A surface of beta strands that mixes arginines, hydroxyl groups and hydrophobic side chains poses an awkward chemical problem: a binder must cover the oily parts while compensating any polar group it takes away from water. The target here, an adhesin domain-containing protein from a Vulcanimicrobiota bacterium, presents such a surface.

Target sequence: MRNVNVNVMIDRHRFSKNARIHGQMDGKPMDLTVRKGPQEGDAYITGEYDRGITTLRINSGIAEHGHAVFGRLGGVQVKGQWDTVNEEGDTSFKLNKASFDVDRQPEGVTASKGTLVRGDSRLTNAEGDEELVLLSDGQRISMSVDRKDSGDIEIRGKSGAGPFRLKMQARGLDNDLRVTGDLPEELSLMPLMWELYGDDSLRPPAQPFDMGTAATLGAFWQNQIR

The starting design is a helical minibinder of 85 residues: NKEVIKLLQKLIDVLEEYDEDPGMTIDDAVEKMIELLKENGFDPEDFKEHLERMKEMAKKGPEALHKAFFDFLQRVVEIYERRQQ

Co-folded model of the target and the binder:
């Protein structure tokens, strides 16, 4: 396990609802464009991640089992689906041969459970601050999320590689995010999951994930493409 | 890989133009995609089945078209990767 340097921008184009995540992740180029489709939850994701071509489709309208995903992420074939299974927004994901379930609880706790990945995220106040404890392939990661009035998000945590810090700075009228600092490598897809499922995107889903759940889902995806 | 990623983005731009412009036919969109393929060193004959399928699926609605279009994008990546070997 290692903590990796992060220096990316999430650029958001207000009229098209497209976002671009670009910069350096672990000293390698990350350059992903998220184009939101006509239906809620639809997306095309294209670009480069971990030196591999990315071309993914997320489709909420045509999937045999609800929301489908397929294509390539970082050059690795992926195929799966997810379903929102009730009005509370509990979600069941399958990706390749692995599963990941999200269970939203009334007290502001979100439990995530998947193959080799488990996370518990808890709101610690009304401002949306969080505490997350995550197990990824038997390795523990803990972090706190501090949401500032400015729109900045500060993350402080600890992994087996030691403490890490990440800052997501809100910038400009388009609400771009500059993401700098470090993260465990298992969380490298967190910015993408945040733009797909977080409440801070230009076109958030009807039932967005908190940052801790998005990070846990990112670890699940990372586990399936390595 | 930057060159193929730019092509993929331009192909998506064409689909978005088609989705937003009621005066643009699917034949117009496919012709623009063919020109983009040629400009980037691809032979449109390698995509004949996918291009015709997009024309057929456009008659069924935008979701069917977008699924056919994504299959086309996957084919572009597949052919590009073969050339890199």

All structures and effects on binding are computed, and none has been measured. Each round applies a set of swaps to the baseline, the best design up to that point.

## Round 1

Problem: What does p.Gln9Asn/p.Lys10Asp/p.Phe70His do to the starting design?

Solution: The variant is predicted to bind far better and becomes the baseline. On binder helix 4, His70 keeps most of the phenylalanine's packing and adds hydrogen bonds to the backbone and side chain of target Thr55, while binder Gln74 trades its bond to that backbone for one to target Gln77. On helix 1, Asn9 retains the hydrogen bond to target Thr46 and also engages target Arg35. Position 10 makes no lasting contact either way. Better pairing of polar groups plausibly explains the gain, though no swap is isolated.

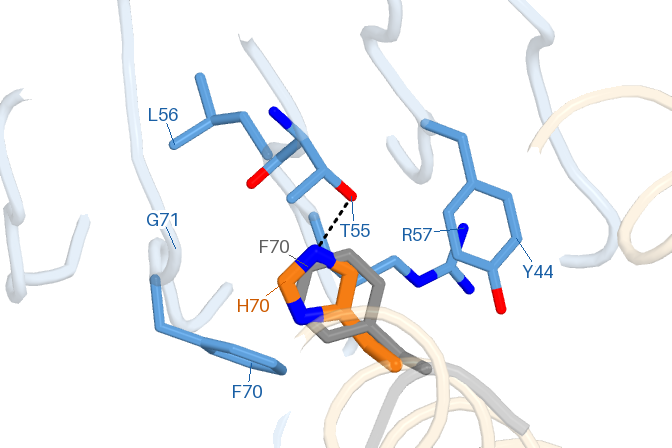
The p.Phe70His swap, with the old side chain gray, the new one orange, and target residues including Tyr44, Thr55 and Arg57 blue. In every panel, a dashed line is a polar contact in that particular model; the text follows the consensus of the predictions, so the two can differ.

## Round 2

Problem: How does p.Glu63Gln/p.His66Thr/p.Val77Phe fare?

Solution: It is strongly disfavored by the calculation, which finds no reliable placement for the binder. In the baseline, Glu63 hydrogen-bonds to target Asn59, His66 to target Tyr44, and Val77 rests against target Ile53 and Arg72. Threonine may be too short or phenylalanine too bulky.

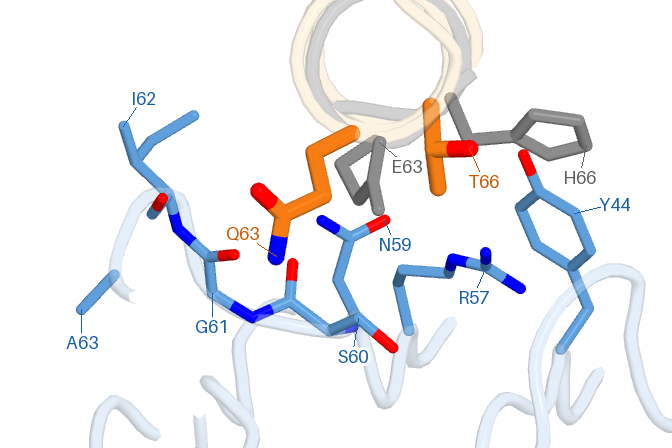
The p.Glu63Gln/p.His66Thr swaps, laid onto the baseline pose near target Tyr44, Arg57 and Asn59.

## Round 3

Problem: What follows from p.Phe69Trp/p.His70Thr/p.Gln74His?

Solution: The modelled interface deteriorates. Binder Thr70 hydrogen-bonds to target Tyr44 but gives up the histidine's bonds to target Thr55. Binder His74 leans on target Arg72 instead of bonding to Gln77, and binder Trp69 only grazes target Tyr44, where phenylalanine packed. The new contacts apparently fail to repay the old.

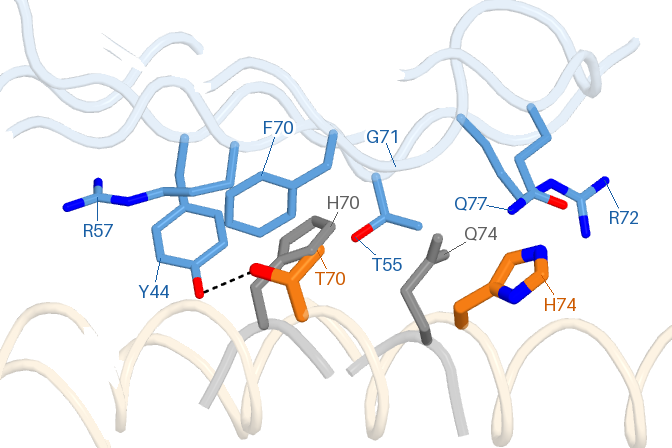
The p.His70Thr/p.Gln74His swaps with target Tyr44, Thr55, Arg72 and Gln77.

## Round 4

Problem: How does p.Asp13Asn/p.Glu81Pro compare with the baseline?

Solution: It is predicted to bind much worse. At binder position 13, a salt bridge with target Arg35 becomes a hydrogen bond, and at position 81 the bridge with target Arg72 disappears. Lost charge pairing is a likely cause, and proline may also disturb the end of helix 4.

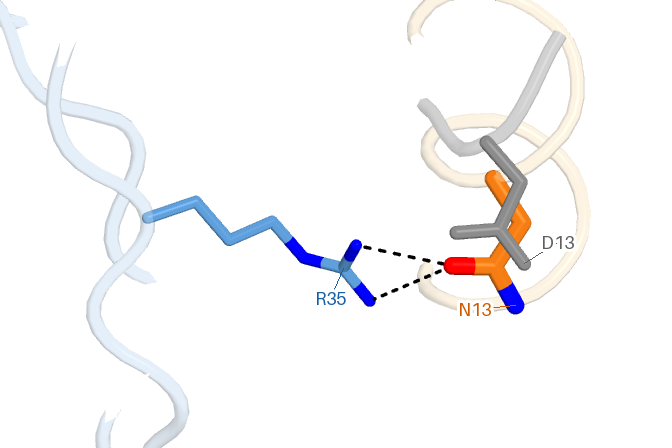
The p.Asp13Asn swap beside target Arg35.

## Round 5

Problem: Does p.Asp19Met/p.Glu63Asp help or hurt?

Solution: The pair is predicted to be damaging. Binder Met19 loses the aspartate's faint contact with target Pro38. The shorter acid at position 63 lies against target Gly61 and Ile62, without the earlier backbone hydrogen bond to target Asn59, and binder Val77 leaves target Arg72. Any of these losses could contribute.

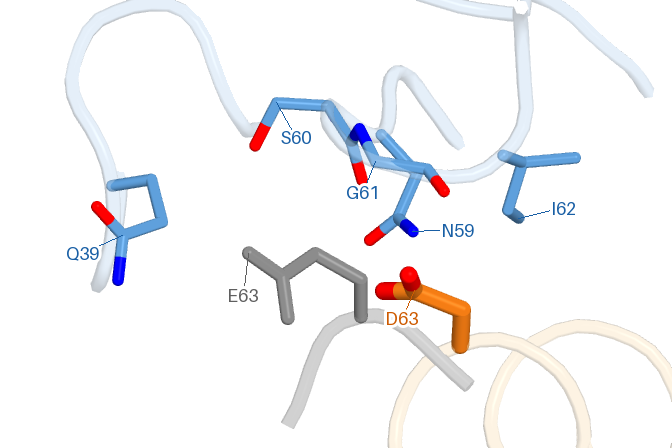
The p.Glu63Asp swap near target Asn59, Gly61 and Ile62.

## Round 6

Problem: What is the effect of p.Ile5Met/p.Glu81Tyr?

Solution: By the model, this variant is far less likely to bind, and its position on the target is uncertain. Baseline Ile5 sits on target Gly47 and Glu48, where flexible methionine may fit less snugly. Tyrosine at position 81 lacks the charge for a salt bridge with target Arg72.

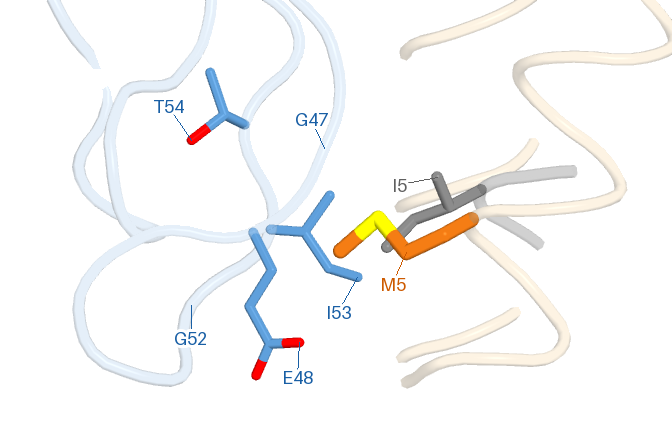
The p.Ile5Met swap with target Gly47, Glu48 and Ile53.

## Round 7

Problem: What happens with p.Phe69Ser/p.Glu81Arg?

Solution: Predicted binding is much worse, and no dependable complex emerges. Serine removes the binder ring that lies against target Tyr44, while arginine puts a positive charge where an acid pairs with target Arg72. Lost packing and repulsion are both plausible causes.

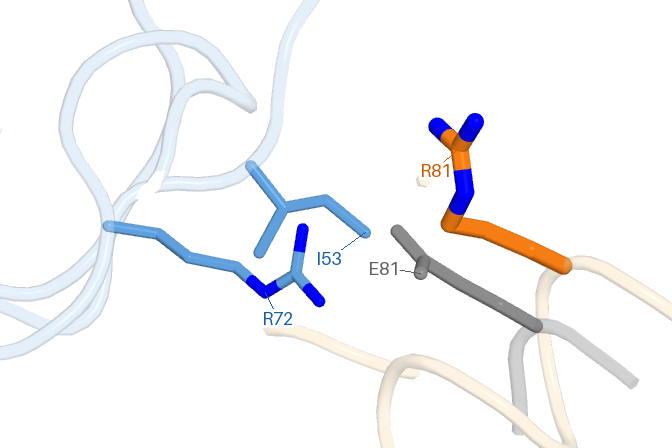
The p.Glu81Arg swap near target Ile53 and Arg72.

## Round 8

Problem: How does the design respond to p.Leu8Tyr/p.Asn9Gly?

Solution: The calculation heavily disfavors it and cannot settle on a bound arrangement. Glycine has no side chain to replace the binder's amide near target Arg35 and Thr46, and it tends to destabilize helices. Baseline Leu8 only brushes target Thr55, so the tyrosine's role is unclear.

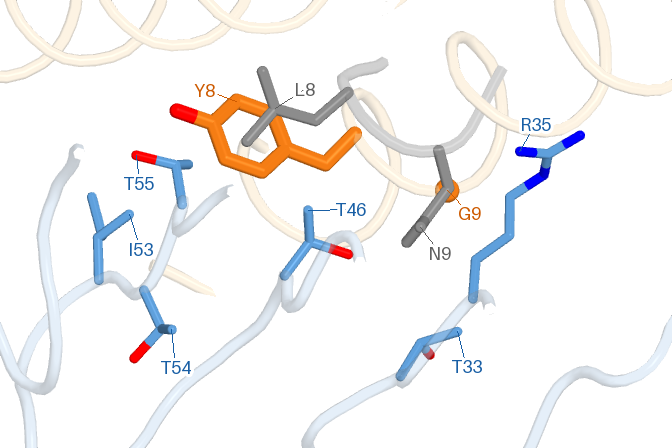
The p.Leu8Tyr/p.Asn9Gly swaps with target Arg35, Thr46 and Thr55.

## Round 9

Problem: Where does p.Phe69Tyr/p.His70Tyr lead?

Solution: The modelled interface deteriorates sharply. Binder position 69 loses its contact with target Tyr44. Binder Tyr70 still meets target Tyr44 and Arg57 but makes no hydrogen bond to Thr55. Although tyrosine is polar and aromatic like histidine, its longer reach probably puts the polar group out of position.

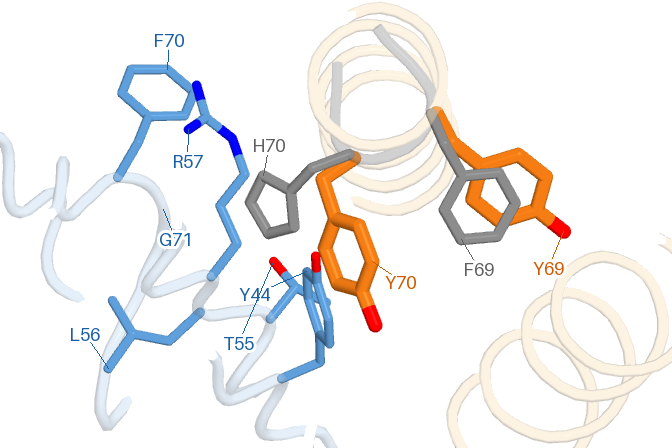
The p.Phe69Tyr/p.His70Tyr swaps among target Tyr44, Thr55 and Arg57.

## Round 10

Problem: What does the model make of p.Glu16Gln/p.His66Asn/p.Glu81Ala?

Solution: The set is predicted to be severely damaging, leaving no trustworthy pose. It removes acids that pair with target Arg35 and Arg72, along with the histidine nestled among target Pro38, Tyr44 and Arg57. Their separate costs cannot be told apart.

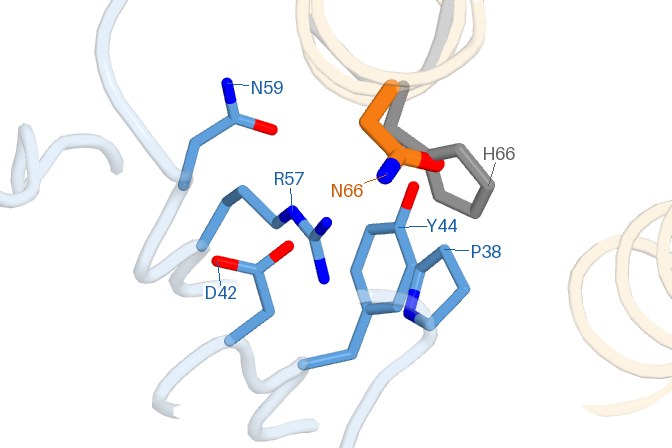
The p.His66Asn swap, laid onto the baseline pose near target Pro38, Tyr44 and Arg57.

## Round 11

Problem: What comes of p.Leu73Met/p.Val77Ala?

Solution: The design is predicted to bind far worse. Binder Val77 fits against target Ile53 and Arg72, whereas alanine hardly reaches Ile53 and loses Arg72. Binder Met73, like leucine, makes only glancing contacts, and binder His70 loses its bond to the side chain of target Thr55. Poorer hydrophobic packing may unsettle helix 4.

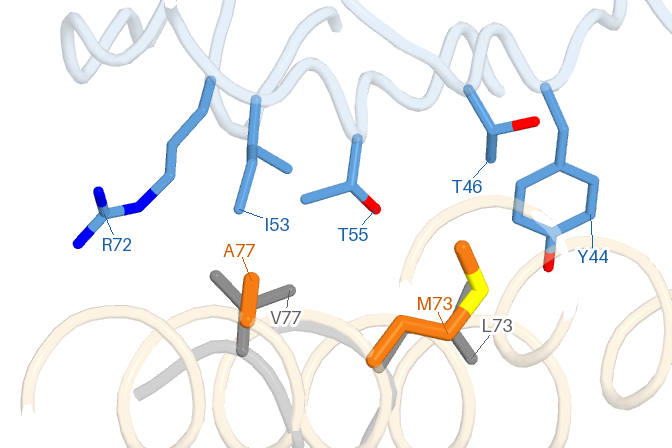
The p.Leu73Met/p.Val77Ala swaps with target Tyr44, Ile53, Thr55 and Arg72.

## Round 12

Problem: How does p.Asp13Phe/p.Phe69Ala/p.Leu73Val perform?

Solution: It is much less likely to bind, by the model. Binder Phe13 forfeits the salt bridge with target Arg35. Target Tyr44 is scarcely reached by binder Ala69 and also loses binder His66. Valine at position 73 gains packing against target Thr55, seemingly too little to compensate.

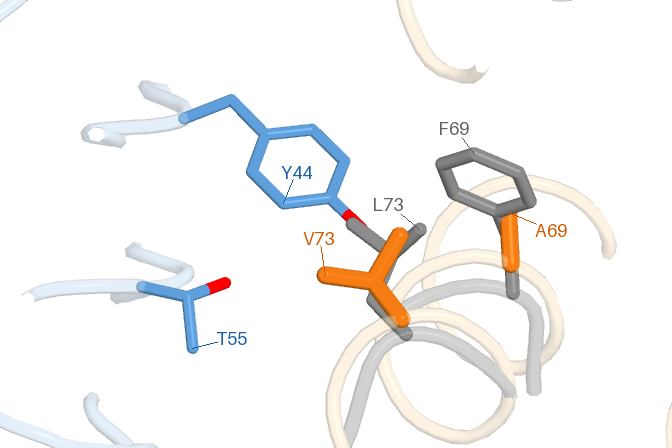
The p.Phe69Ala/p.Leu73Val swaps beside target Tyr44 and Thr55.

## Round 13

Problem: What results from p.Asn9Phe/p.Asp13Glu/p.Lys67Pro?

Solution: This combination is strongly disfavored by the calculation, with no convincing docked structure. Phenylalanine cannot reproduce the asparagine's side-chain hydrogen bonding near target Arg35 and Thr46. Proline replaces a lysine resting on target Phe70 and may kink helix 4. In such company, the milder acid swap cannot be judged.

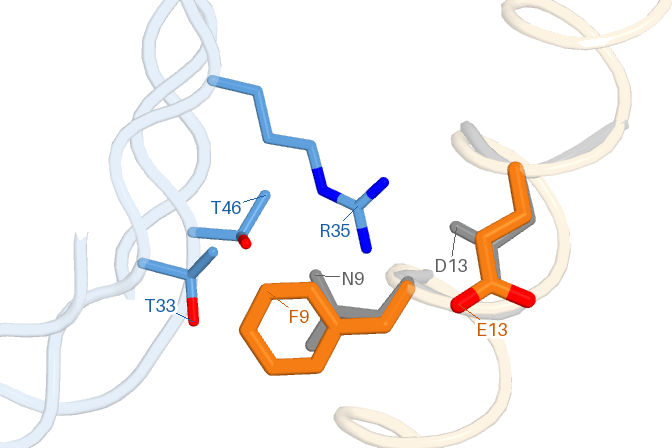
The p.Asn9Phe/p.Asp13Glu swaps, laid onto the baseline pose near target Thr33, Arg35 and Thr46.

## Round 14

Problem: Is p.Asn1His/p.Glu16Gln/p.His70Phe a gain or a loss?

Solution: The modelled interface deteriorates greatly. Binder position 1 stays against target Ile53, but position 16 exchanges its salt bridge with target Arg35 for a hydrogen bond. The restored phenylalanine touches target Thr55 without hydrogen-bonding to it, which suggests that histidine offers more than a flat ring.

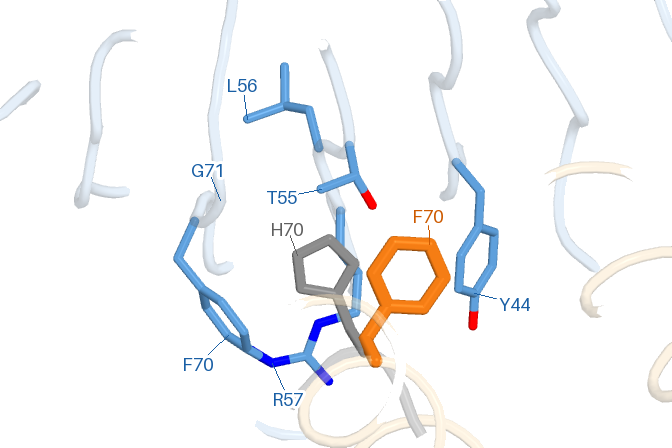
The p.His70Phe swap with target Tyr44, Thr55, Leu56 and Arg57.

## Round 15

Problem: What does p.Ile5Val/p.His70Phe/p.Gln74Glu change?

Solution: The variant is predicted to bind worse. Binder Val5 reaches target Gly47 but no longer Glu48, and binder Phe70 again lacks the bonds to target Thr55. Binder Glu74 keeps the bond to target Gln77 and adds a salt bridge with target Arg72, which may soften the loss.

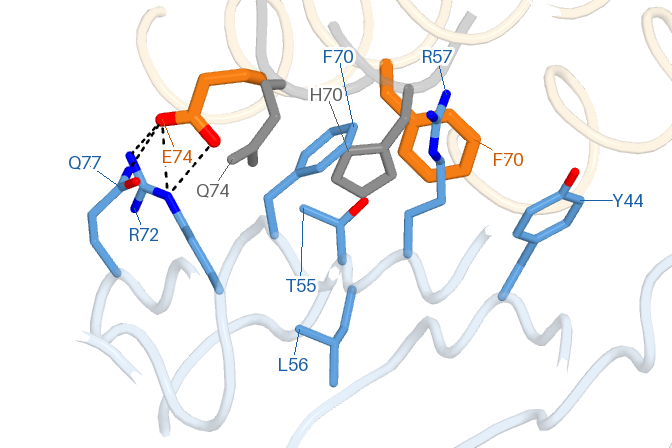
The p.His70Phe/p.Gln74Glu swaps near target Thr55, Arg72 and Gln77.

## Round 16

Problem: How does p.Glu16Arg/p.Pro62Asp turn out?

Solution: These swaps are predicted to be highly damaging. Binder Arg16 finds a hydrogen bond to target Asn18, but its positive charge sits close to target Arg35, formerly a salt-bridge partner. Binder position 62 loses only a light touch on target Gln39, so repulsion seems the likelier explanation.

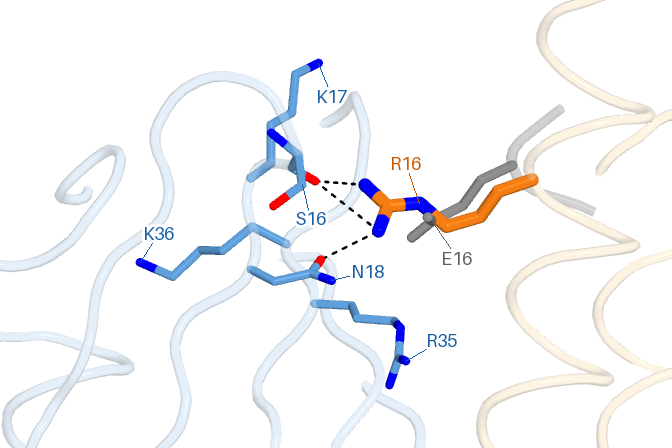
The p.Glu16Arg swap with target Asn18 and Arg35.

## Round 17

Problem: What is the outcome of p.Leu15Ile/p.Glu78Asp?

Solution: The pair is predicted to be advantageous, and both swaps join the baseline. Binder Glu78 has no stable partner, whereas Asp78 forms a salt bridge with target Arg72, which also gains a hydrogen bond from binder Gln74. Binder Ile15 drops the leucine's marginal contact with target Tyr44. The shorter acid may position its charge better, though the swaps are not tested apart.

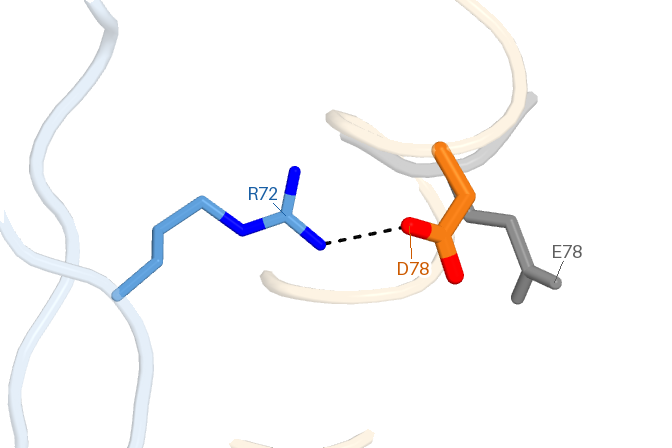
The p.Glu78Asp swap beside target Arg72.

## Round 18

Problem: How does p.Glu16Pro/p.His70Phe/p.Asp78Lys compare with this baseline?

Solution: By the model, binding becomes far less likely. Binder Pro16 and Lys78 lose the salt bridges to target Arg35 and Arg72, respectively, and proline may strain helix 1. Binder Phe70 packs broadly but cannot hydrogen-bond to target Thr55. Packing appears unable to replace these polar links.

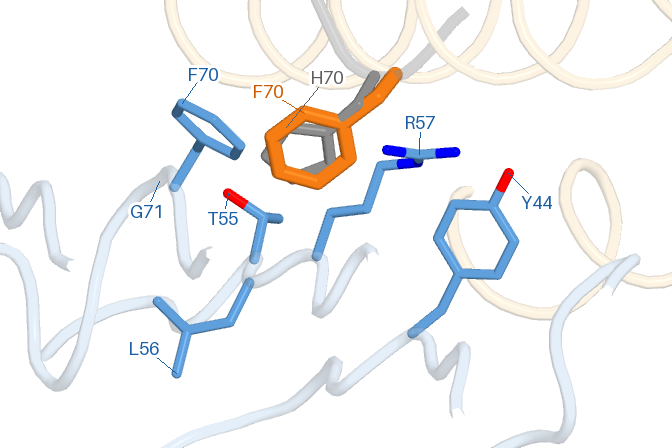
The p.His70Phe swap among target Tyr44, Thr55, Arg57 and Gly71.

## What the predictions favor

The best design overall is that of round 17, carrying p.Gln9Asn/p.Lys10Asp/p.Leu15Ile/p.Phe70His/p.Glu78Asp. It is predicted to bind far better than the start, with a confidently modelled interface.

Final sequence: NKEVIKLLNDLIDVIEEYDEDPGMTIDDAVEKMIELLKENGFDPEDFKEHLERMKEMAKKGPEALHKAFHDFLQRVVDIYERRQQ

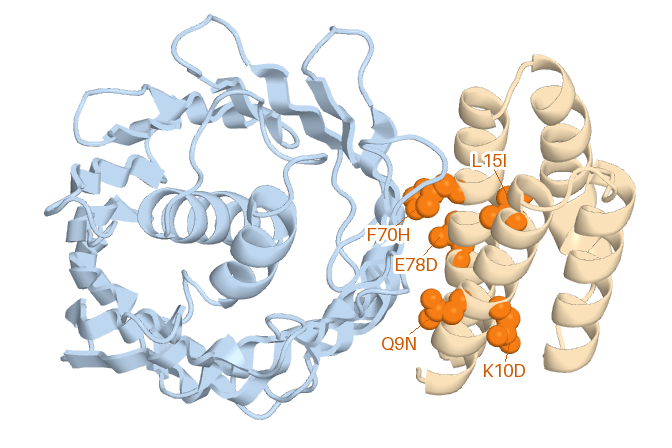
The final complex, with the target pale blue, the binder pale orange and side chains that differ from the start as orange spheres.

Because swaps always come in groups, the preferences at single positions are inferences. The predictions favor acids facing the target's arginines: binder Asp13 and Glu16 at target Arg35, and binder Asp78 and Glu81 at target Arg72. They also favor well-placed hydrogen-bonding side chains, with binder Asn9 at target Arg35 and Thr46, binder His66 at target Tyr44, binder His70 at target Thr55, and binder Gln74 at target Arg72 and Gln77. Hydrophobic support comes from binder Ile5 on target Gly47, binder Ile12, Phe69 and Leu73 around target Tyr44, and binder Val77 and Tyr80 on target Ile53.

The calculation disfavors variants that neutralize or reverse those acids, shrink the packing side chains, or put proline or glycine into the contact helices. Every variant that replaces binder His70 also fares worse, so at the center of this site the predictions favor a compact ring that can both pack and hydrogen-bond.